The target is a Zn-ribbon domain-containing OB-fold protein from Pseudomonadota. Its site centres on an exposed β-strand edge, flanked by a mostly hydrophobic sheet surface and several charged side chains.

Target sequence: MIVSDPLMKPTPRITQDSVEFWQFTTEGKLMLRHCNACGNQMYYPRIICTQCLSTDLGWTQASGRGRVYAVSIIHRAAVEAFRAGGPYALAIVALEEGQRLMTNIVDCAPEDVVIDMPVELVFEPRGDVAIPLFRPAQS

Starting design, a 94-residue minibinder: GERIEYEYWYPFGNEVYLRYRNGRAVRVTLYYEDDDGDDMVFEFDYDEDDDGNFTPVRYQPNVRMRVEGNTGIIYIYFEDDYDEVVEEMRIRIQ

Backbone model:
């Protein structure tokens, strides 16, 4: 049983399938799962290609650039650990590689996060890994 | 004939269905879980008489929606029982 402080943000659950992905985050790399058989790319760490069912999988590094595809601005979070920080932006980011991921947009006011806004990867250390978050891009 | 199309996706734990007629969104259906864990359904029809806004199909006191016509982005506001916005979603419908 894991006992956690209710004011601490949860750490990612690391599995056999995702251990390499999380190791890459400590090196400042966001790695996409790549199917060597059919070329399909998958964001979340998989052990079988979701398109062709091959197990011949590798990794490719994402550039860290993307755009906001959708955003939810949470003014009052249900989870107490997040409520203490005030409002936050939960977004779906479309990477320039084409994959979409759910993450937070940071380093700006949440209400300023708009559709199509260019964003860039920034890692937040959390325990033994780093969380891929995104911030407004410098362009 | 009319061409009826649907778009469906799951933003942020909600389910959004868009019904299109001849390339124009004519209905937005939102499935939403309230604070008590109950499943709610909200539906909005395109209202040509209200300058292209979406109008609720039935009374829905804790959800408001508007469309930004020039960008095709909808804004969905979830409110508590005191009319305070607790969550605001922004989604593209075009």
């Amino acid at each position: 049983m894991i006992v956690s402080d209710p004011l601490m943000k949860p750490t990612p659950r690391i599995t056999q399938d995702s251990v390499e992905f999380w190791q890459f985050t400590t090196e400042g790399k966001l790695m996409l799962r790549h199917c060597n058989a059919c070329g399909n790319q998958m964001y979340y760490p998989r052990i079988i290609c979701t398109q062709c069912l091959s197990t011949d999988l590798g990794w490719t590094q994402a550039s860290g650039r993307g755009r906001v595809y959708a955003v939810s601005i949470i003014h009052r979070a249900a989870v107490e650990a997040f409520r203490a920080g005030g409002p936050y932006a939960l977004a779906i980011v479309a990477l320039e590689e084409g994959q979409r991921l759910m993450t937070n947009i940071v380093d700006c006011a949440p209400e300023d996060v708009v559709i199509d806004m260019p964003v860039e990867l920034v890692f937040e250390p959390r325990g033994d890994v780093a969380i891929p978050l995104f911030r407004p891009a410098q362009s | 004939g009319e061409r009826i199309e649907y778009e469906y996706w799951y933003p942020f734990g909600n389910e959004v269905y868009l019904r299109y007629r001849n390339g124009r969104a004519v209905r937005v259906t939102l499935y939403y879980e309230d604070d008590d864990g109950d499943d709610m359904v909200f539906e909005f029809d395109y209202d040509e008489d209200d300058d292209g806004n979406f109008t609720p199909v039935r009374y829905q006191p804790n959800v408001r929606m508007r469309v930004e016509g020039n960008t095709g982005i909808i804004y969905i506001y979830f409110e508590d029982d005191y009319d305070e916005v607790v969550e605001e979603m922004r989604i593209r419908i075009q």

All structures and binding effects described here were computed, and none was measured.

In the starting design, the binder's last strand lay along the target's edge, with backbone hydrogen bonds from V86 to target H75 and R76, from E88 to target I73, and from R90 to target V71. Binder W9, in the first strand, and F12, in the following loop, covered the sheet surface. Each mutant was made from the best design so far, called the template, and compared with it.

The first mutant was W9F/P11L/F78D. Binder W9 had rested on target A70, P11 had grazed target I92, and loop residue F78 had no lasting contact. When these substitutions were introduced, predicted binding improved greatly, and the mutant became the template. F9 lay against target Y69, A70 and I92, L11 covered target A70, V71, S72 and I92, and D78 formed a salt bridge with target R76. The binder shifted, bringing its E7 to target Y69 and R100 and its F12 to target I74. Better hydrophobic fit and charge pairing may both have contributed.

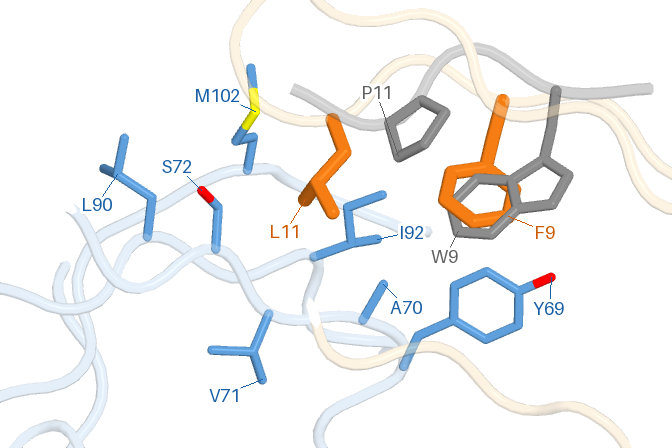
W9F and P11L, with old side chains in gray, new ones in orange, and target residues including Y69, A70 and I92 in blue. These views use one predicted model apiece and draw its polar contacts as dashes; the text goes by what most predictions agree on, which may be fewer bonds.

F9Y added a hydroxyl to the binder ring that touched target Y69, A70 and I92. According to the prediction, it made the binder worse at holding the target. Y9 retained only target Y69, binder E7 lost its salt bridge, and binder L11 left target V71 and S72. The hydroxyl was probably hard to accommodate on this nonpolar patch.

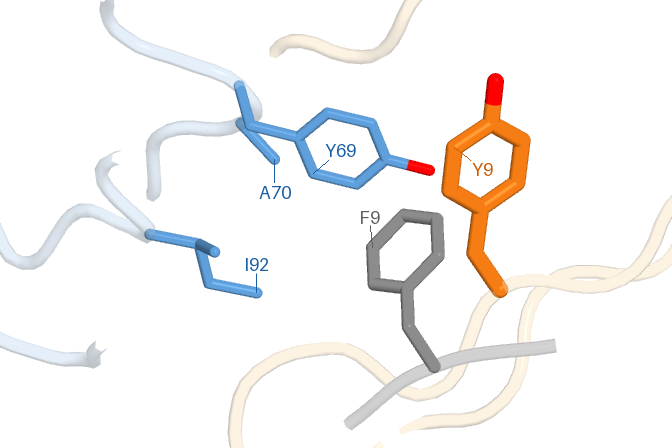
F9Y beside target Y69, A70 and I92.

E7K/L11V/E87Y changed binder E7, paired with target Y69 and R100; L11, spread over the target sheet; and E87, which hydrogen-bonded to target S72 and touched target I74. The expected effect on affinity was strongly detrimental. K7 found no stable partner and V11 reached only target I92, although Y87 kept both neighbours. Repulsion between the lysine and target R100, plus the shorter reach of valine, could account for the loss.

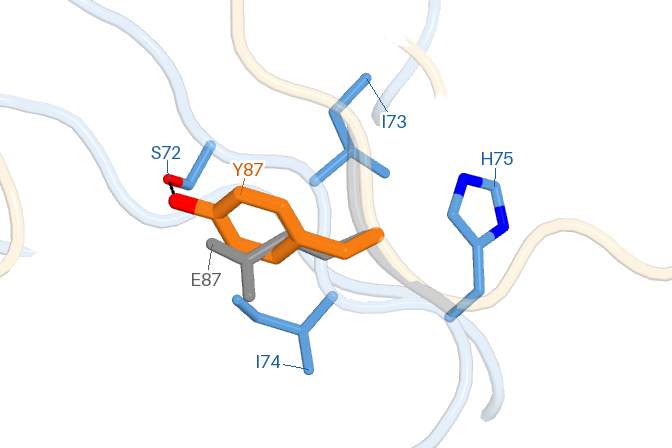
E87Y beside target S72, I73, I74 and H75.

F12Q put an amide in place of the binder loop's ring, which leaned on target I74 and L90. With it, the binder was predicted to hold the target far less firmly. No reliable bound arrangement emerged, so there were no new contacts to explain the result.

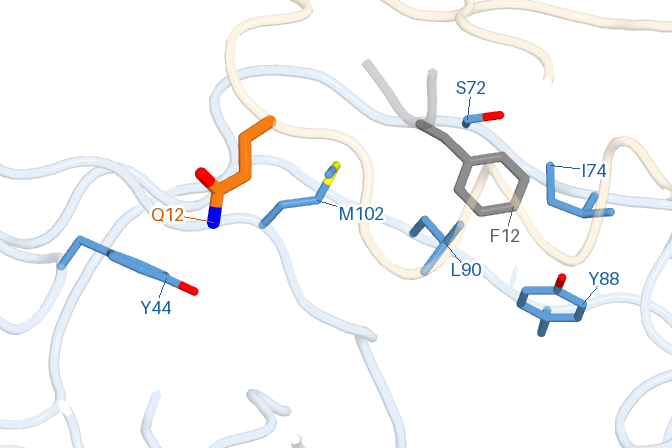
F12Q laid onto the template's pose, near target S72, I74, Y88, L90 and M102.

F12N/I91F replaced the same ring on target I74 and L90, together with binder I91, a last-strand residue that only brushed target A70 and I115. The change severely hurt predicted binding. Again the binder could not be placed with confidence, and this mutant alone could not show which substitution was responsible.

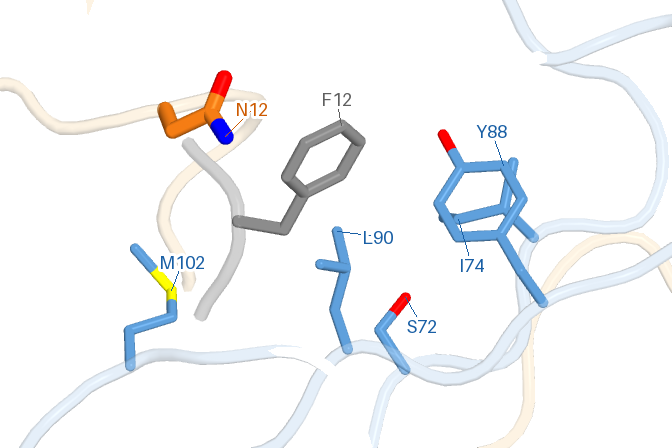
F12N laid onto the template's pose, near target S72, I74, Y88, L90 and M102.

In R19E/R90K, binder R19, in the second strand, had no regular target partner. Binder R90 had lain against target V71 and I115 and hydrogen-bonded to the backbones of target V71, E111 and V113. The pair seemed to help binding in the model, and this mutant became the template. K90 preserved the arginine's contacts, E19 made none, and binder L11 extended to target L90 and A91. The contacts at the substituted positions did not explain the gain.

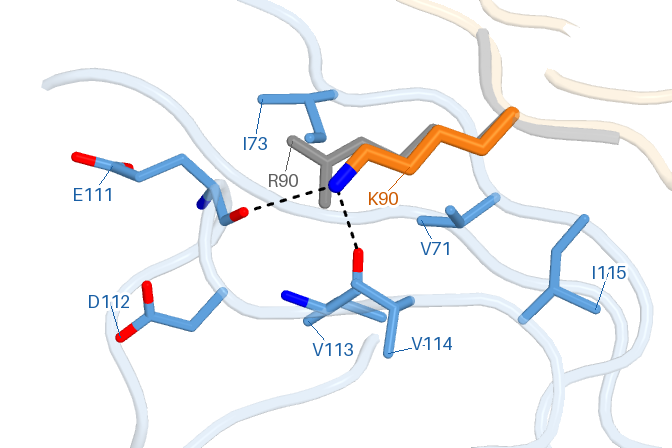
R90K beside target V71, E111, V113 and I115.

V86I/K90R enlarged binder V86, whose backbone paired with target H75 and R76, and restored arginine beside target V71 and I115. Introducing both left predicted binding essentially unchanged, and the template was kept. Contacts at both positions stayed the same. Lysine and arginine thus looked interchangeable here, hinting that R19E had mattered in the previous mutant, unless V86I masked a cost.

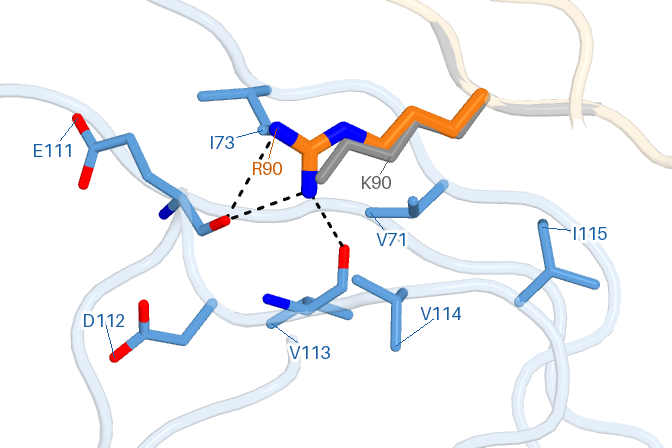
K90R beside target V71, E111, V113 and I115.

D78N/E84D/I91T altered binder D78, salt-bridged to target R76, along with E84 and I91, which were in marginal contact with target R76 and I115 respectively. The prediction made this binder much worse at holding the target, and gave no dependable placement. Removing a charge next to the arginine or putting a polar residue in the last strand could have been responsible.

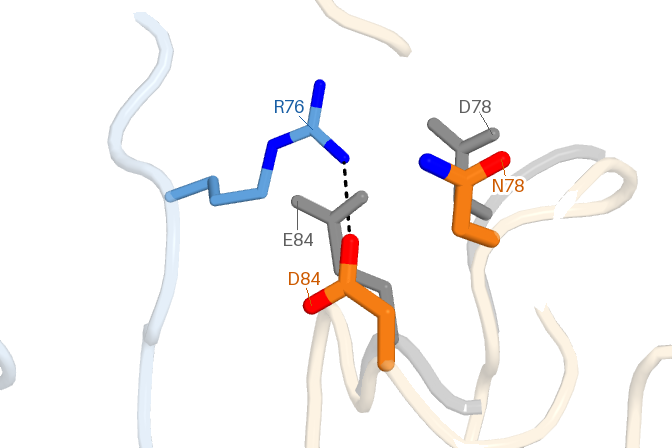
E84D and D78N beside target R76.

F9Y/T71N/V85A changed binder F9 on target Y69, A70 and I92, binder T71 on target I115, and binder V85 on target H75. The computed effect on affinity was highly detrimental. N71 still met target I115, but A85 hardly reached target H75. As with F9Y alone, Y9 kept only target Y69 and binder E7 lost its salt bridge, so the tyrosine probably bore part of the blame.

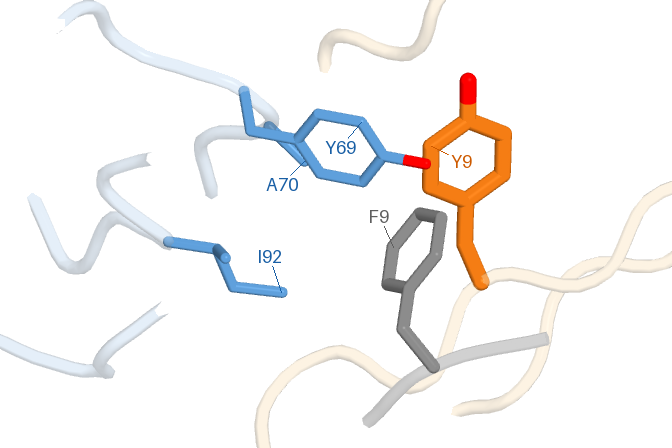
F9Y with target Y69, A70 and I92.

Y10L replaced a first-strand binder residue that only skimmed target I92 and M102. With it, the modelled binder held the target less firmly. L10 had no lasting contact, binder F9 left target Y69, and binder E7 lost its bridge to target R100. The tyrosine may have served to position the strand for its neighbours.

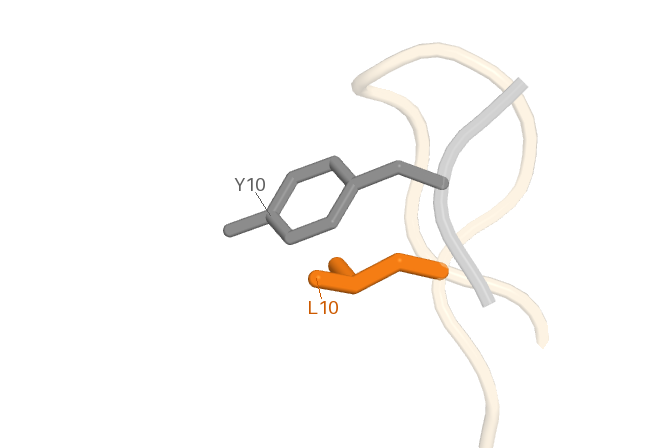
Y10L, with no target residue near enough to be drawn.

E87I/M89A removed binder E87, which hydrogen-bonded to target S72 and lay against target I74, and shortened binder M89, at the fringe of target V71 and S72. The change hurt predicted binding. Both new side chains made only glancing contact. Isoleucine cannot replace the hydrogen bond to serine, a plausible cost, though the lost methionine bulk may also have counted.

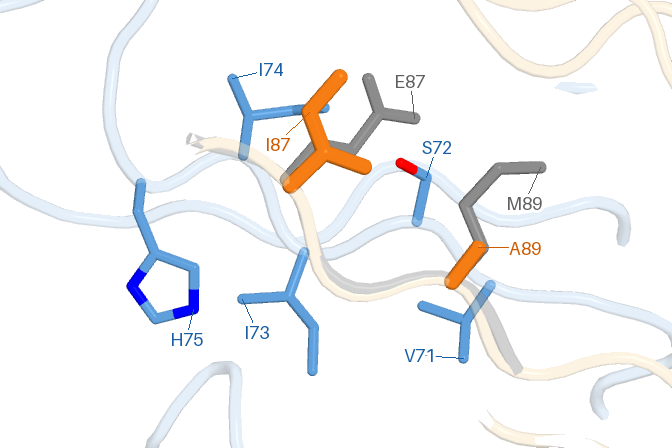
E87I and M89A along target V71 to H75.

E84D/V86I/K90R shortened binder E84, loosely next to target R76, and repeated the substitutions at V86, paired with target H75 and R76, and K90, beside target V71 and I115. In the model, this seemed to hurt binding. D84 gained a salt bridge to target R76, but I86 lost its backbone hydrogen bond to that residue. Since V86I/K90R had been neutral, E84D was the likely cause, perhaps because the shorter acid engaged the arginine at the expense of strand pairing.

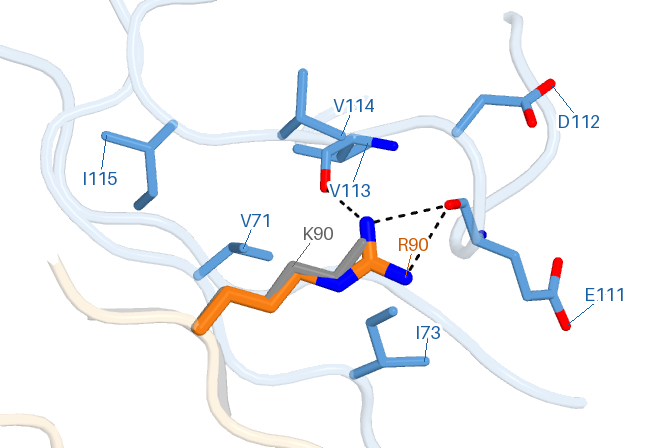
K90R with target V71, E111, V113 and I115.

E7K/F12W/E87D changed binder E7 at target Y69 and R100, F12 at target I74 and L90, and E87 at target S72 and I74. When these entered the template, predicted binding weakened sharply. K7 lost both partners, and D87 kept just the hydrogen bond to target S72. W12 settled on target V71, S72, L90 and M102, while binder F9 and L11 lost contacts. Charge reversal and crowding by tryptophan may both have displaced the first strand.

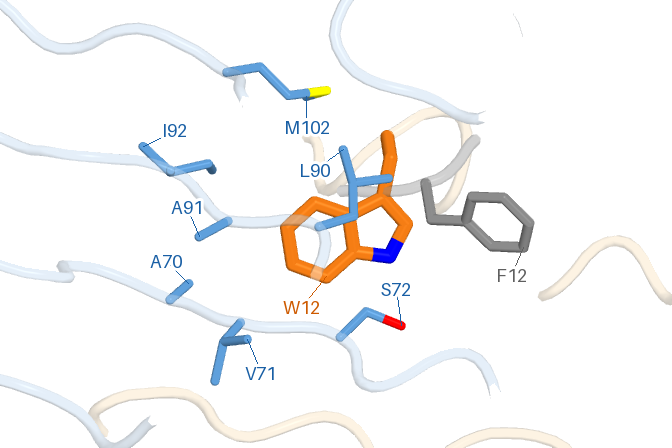
F12W among target V71, S72, L90 and M102.

D35N/D78E/E88G altered two binder loop aspartates, both salt-bridged to target R76, and binder E88, which paired with and rested on target I73. According to the prediction, the binder became worse at holding the target. Neither N35 nor E78 engaged the arginine, and G88 kept only the backbone pairing. Charge alone apparently did not secure the bridge from binder position 78, and glycine may also have loosened the strand.

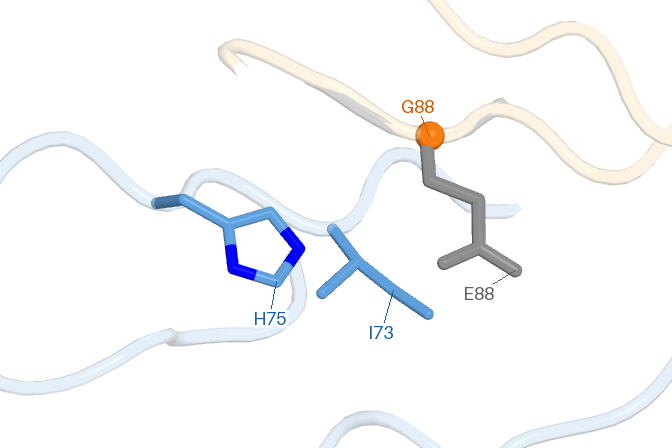
E88G beside target I73 and H75.

E7I/F12N/E87R replaced the binder's partners for target Y69 and R100 (E7), target I74 and L90 (F12), and target S72 and I74 (E87). The expected effect on affinity was detrimental. N12 kept the ring's neighbours and hydrogen-bonded to target S72, whereas I7 and R87 scarcely met the target. The lost glutamate interactions were the likeliest explanation.

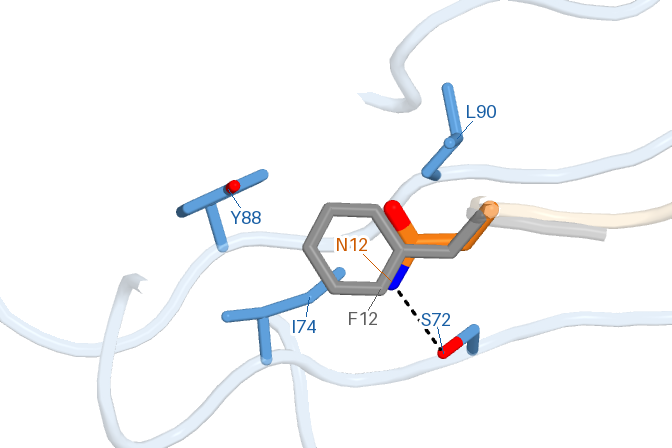
F12N beside target S72, I74, Y88 and L90.

E7L/F9I/E87H exchanged the same two binder glutamates, along with the F9 ring on target Y69, A70 and I92. With these, the binder was predicted to hold the target much less firmly. L7 only brushed target Y69, I9 retained just target A70, and H87 touched target I74 without bonding to target S72. Polar and hydrophobic losses probably added up.

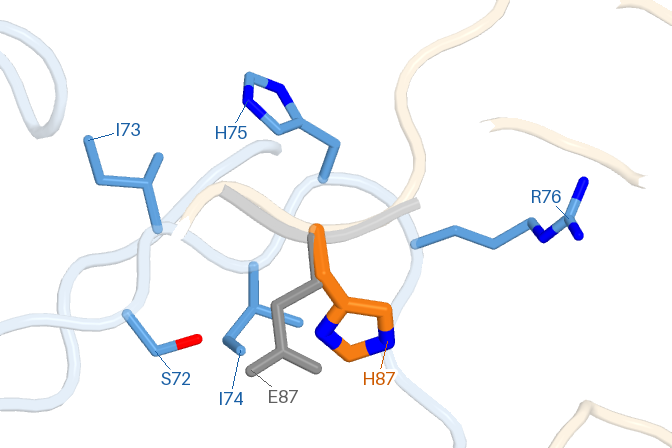
E87H along target S72 to R76.

F12N, on its own, replaced the binder ring lying on target I74 and L90. The change helped predicted binding, and the mutant became the template. N12 kept both contacts while binder E87 lost target I74, so the contacts offered no clear reason. Asparagine may suit the loop's backbone shape in a way that phenylalanine and glutamine do not. The result also cast suspicion on I91F in F12N/I91F, although that mutant came from an earlier template.

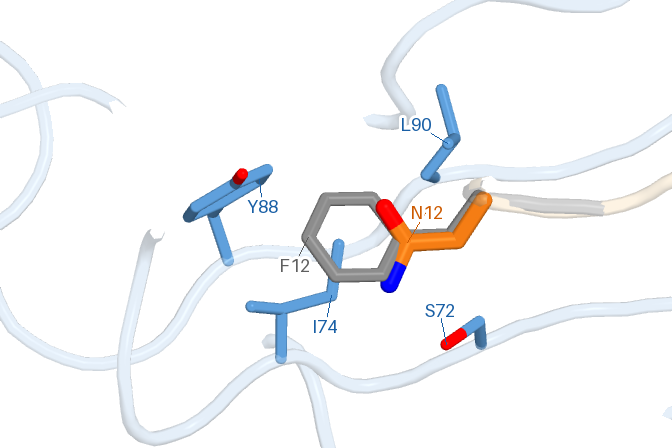
F12N with target S72, I74, Y88 and L90.

N12L/V57P/M65L changed binder N12, on target I74 and L90, and two binder strand residues without lasting target contact. The set seemed to hurt modelled binding. L12 kept the same neighbours, and P57 and L65 stayed out of the interface. Proline may have disturbed its strand, or leucine may have fitted the loop less well, but the contacts did not settle this.

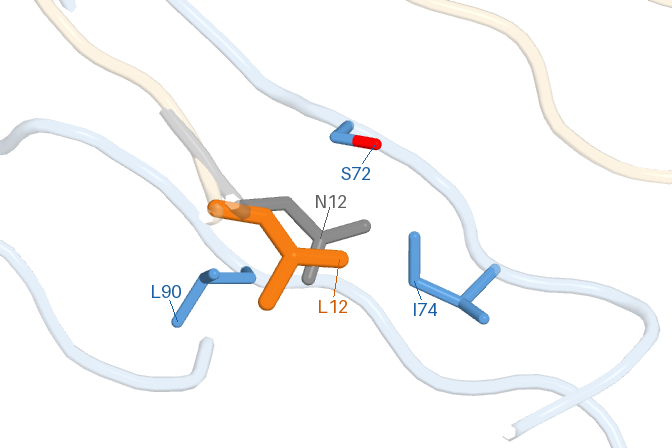
N12L beside target S72, I74 and L90.

F9W enlarged the binder ring on target Y69, A70 and I92. When it was introduced, predicted binding weakened. W9 touched the same residues, leaving the cause unclear. Taken with F9Y, this suggested that the patch suits a compact, wholly nonpolar ring.

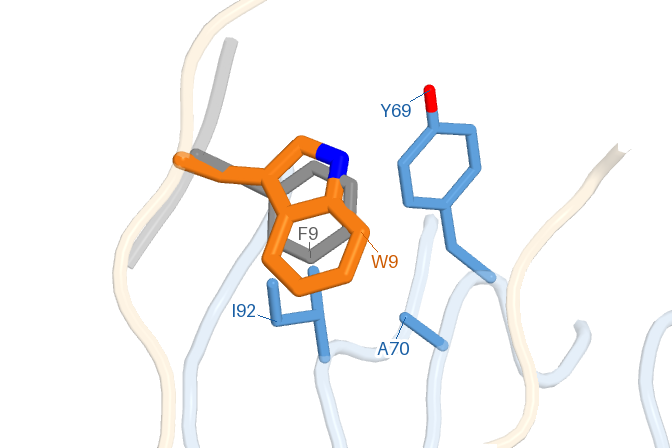
F9W beside target Y69, A70 and I92.

The best design overall was the template carrying W9F/P11L/F12N/R19E/F78D/R90K. It was predicted to bind far better than the starting design, with a confidently modelled interface.

Final sequence: GERIEYEYFYLNGNEVYLEYRNGRAVRVTLYYEDDDGDDMVFEFDYDEDDDGNFTPVRYQPNVRMRVEGNTGIIYIYDEDDYDEVVEEMKIRIQ

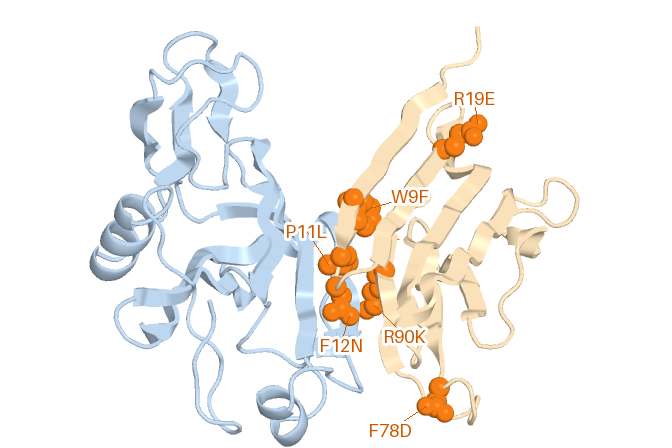
The whole final complex, with the target in pale blue, the binder in pale orange, and side chains that differ from the start as orange spheres.

The predictions favoured a binder that pairs a strand with the target's edge, here through the backbones of binder positions 86, 88 and 90 to target H75 and R76, I73, and V71. Valine at binder position 86 with lysine at 90 served as well as isoleucine with arginine. Binder E87 supplied a hydrogen bond to target S72, and every mutant replacing it fared worse, though always with other substitutions. On the target's hydrophobic surface, the preferred binder residues were phenylalanine at 9 against target Y69, A70 and I92, leucine at 11 across the sheet, and asparagine at 12 beside target I74 and L90.

Around these contacts, the favoured design matched the target's charges, with binder E7 facing target R100, binder D35, D78 and E84 surrounding target R76, and binder R92 facing target D116. In the binder, the predictions argued against tyrosine or tryptophan at 9, leucine at 10, glutamine at 12 and probably aspartate at 84. Less directly, combined mutants argued against removing the acids facing the target's arginines, shortening binder L11, or replacing binder I91, even though it made little contact with the target.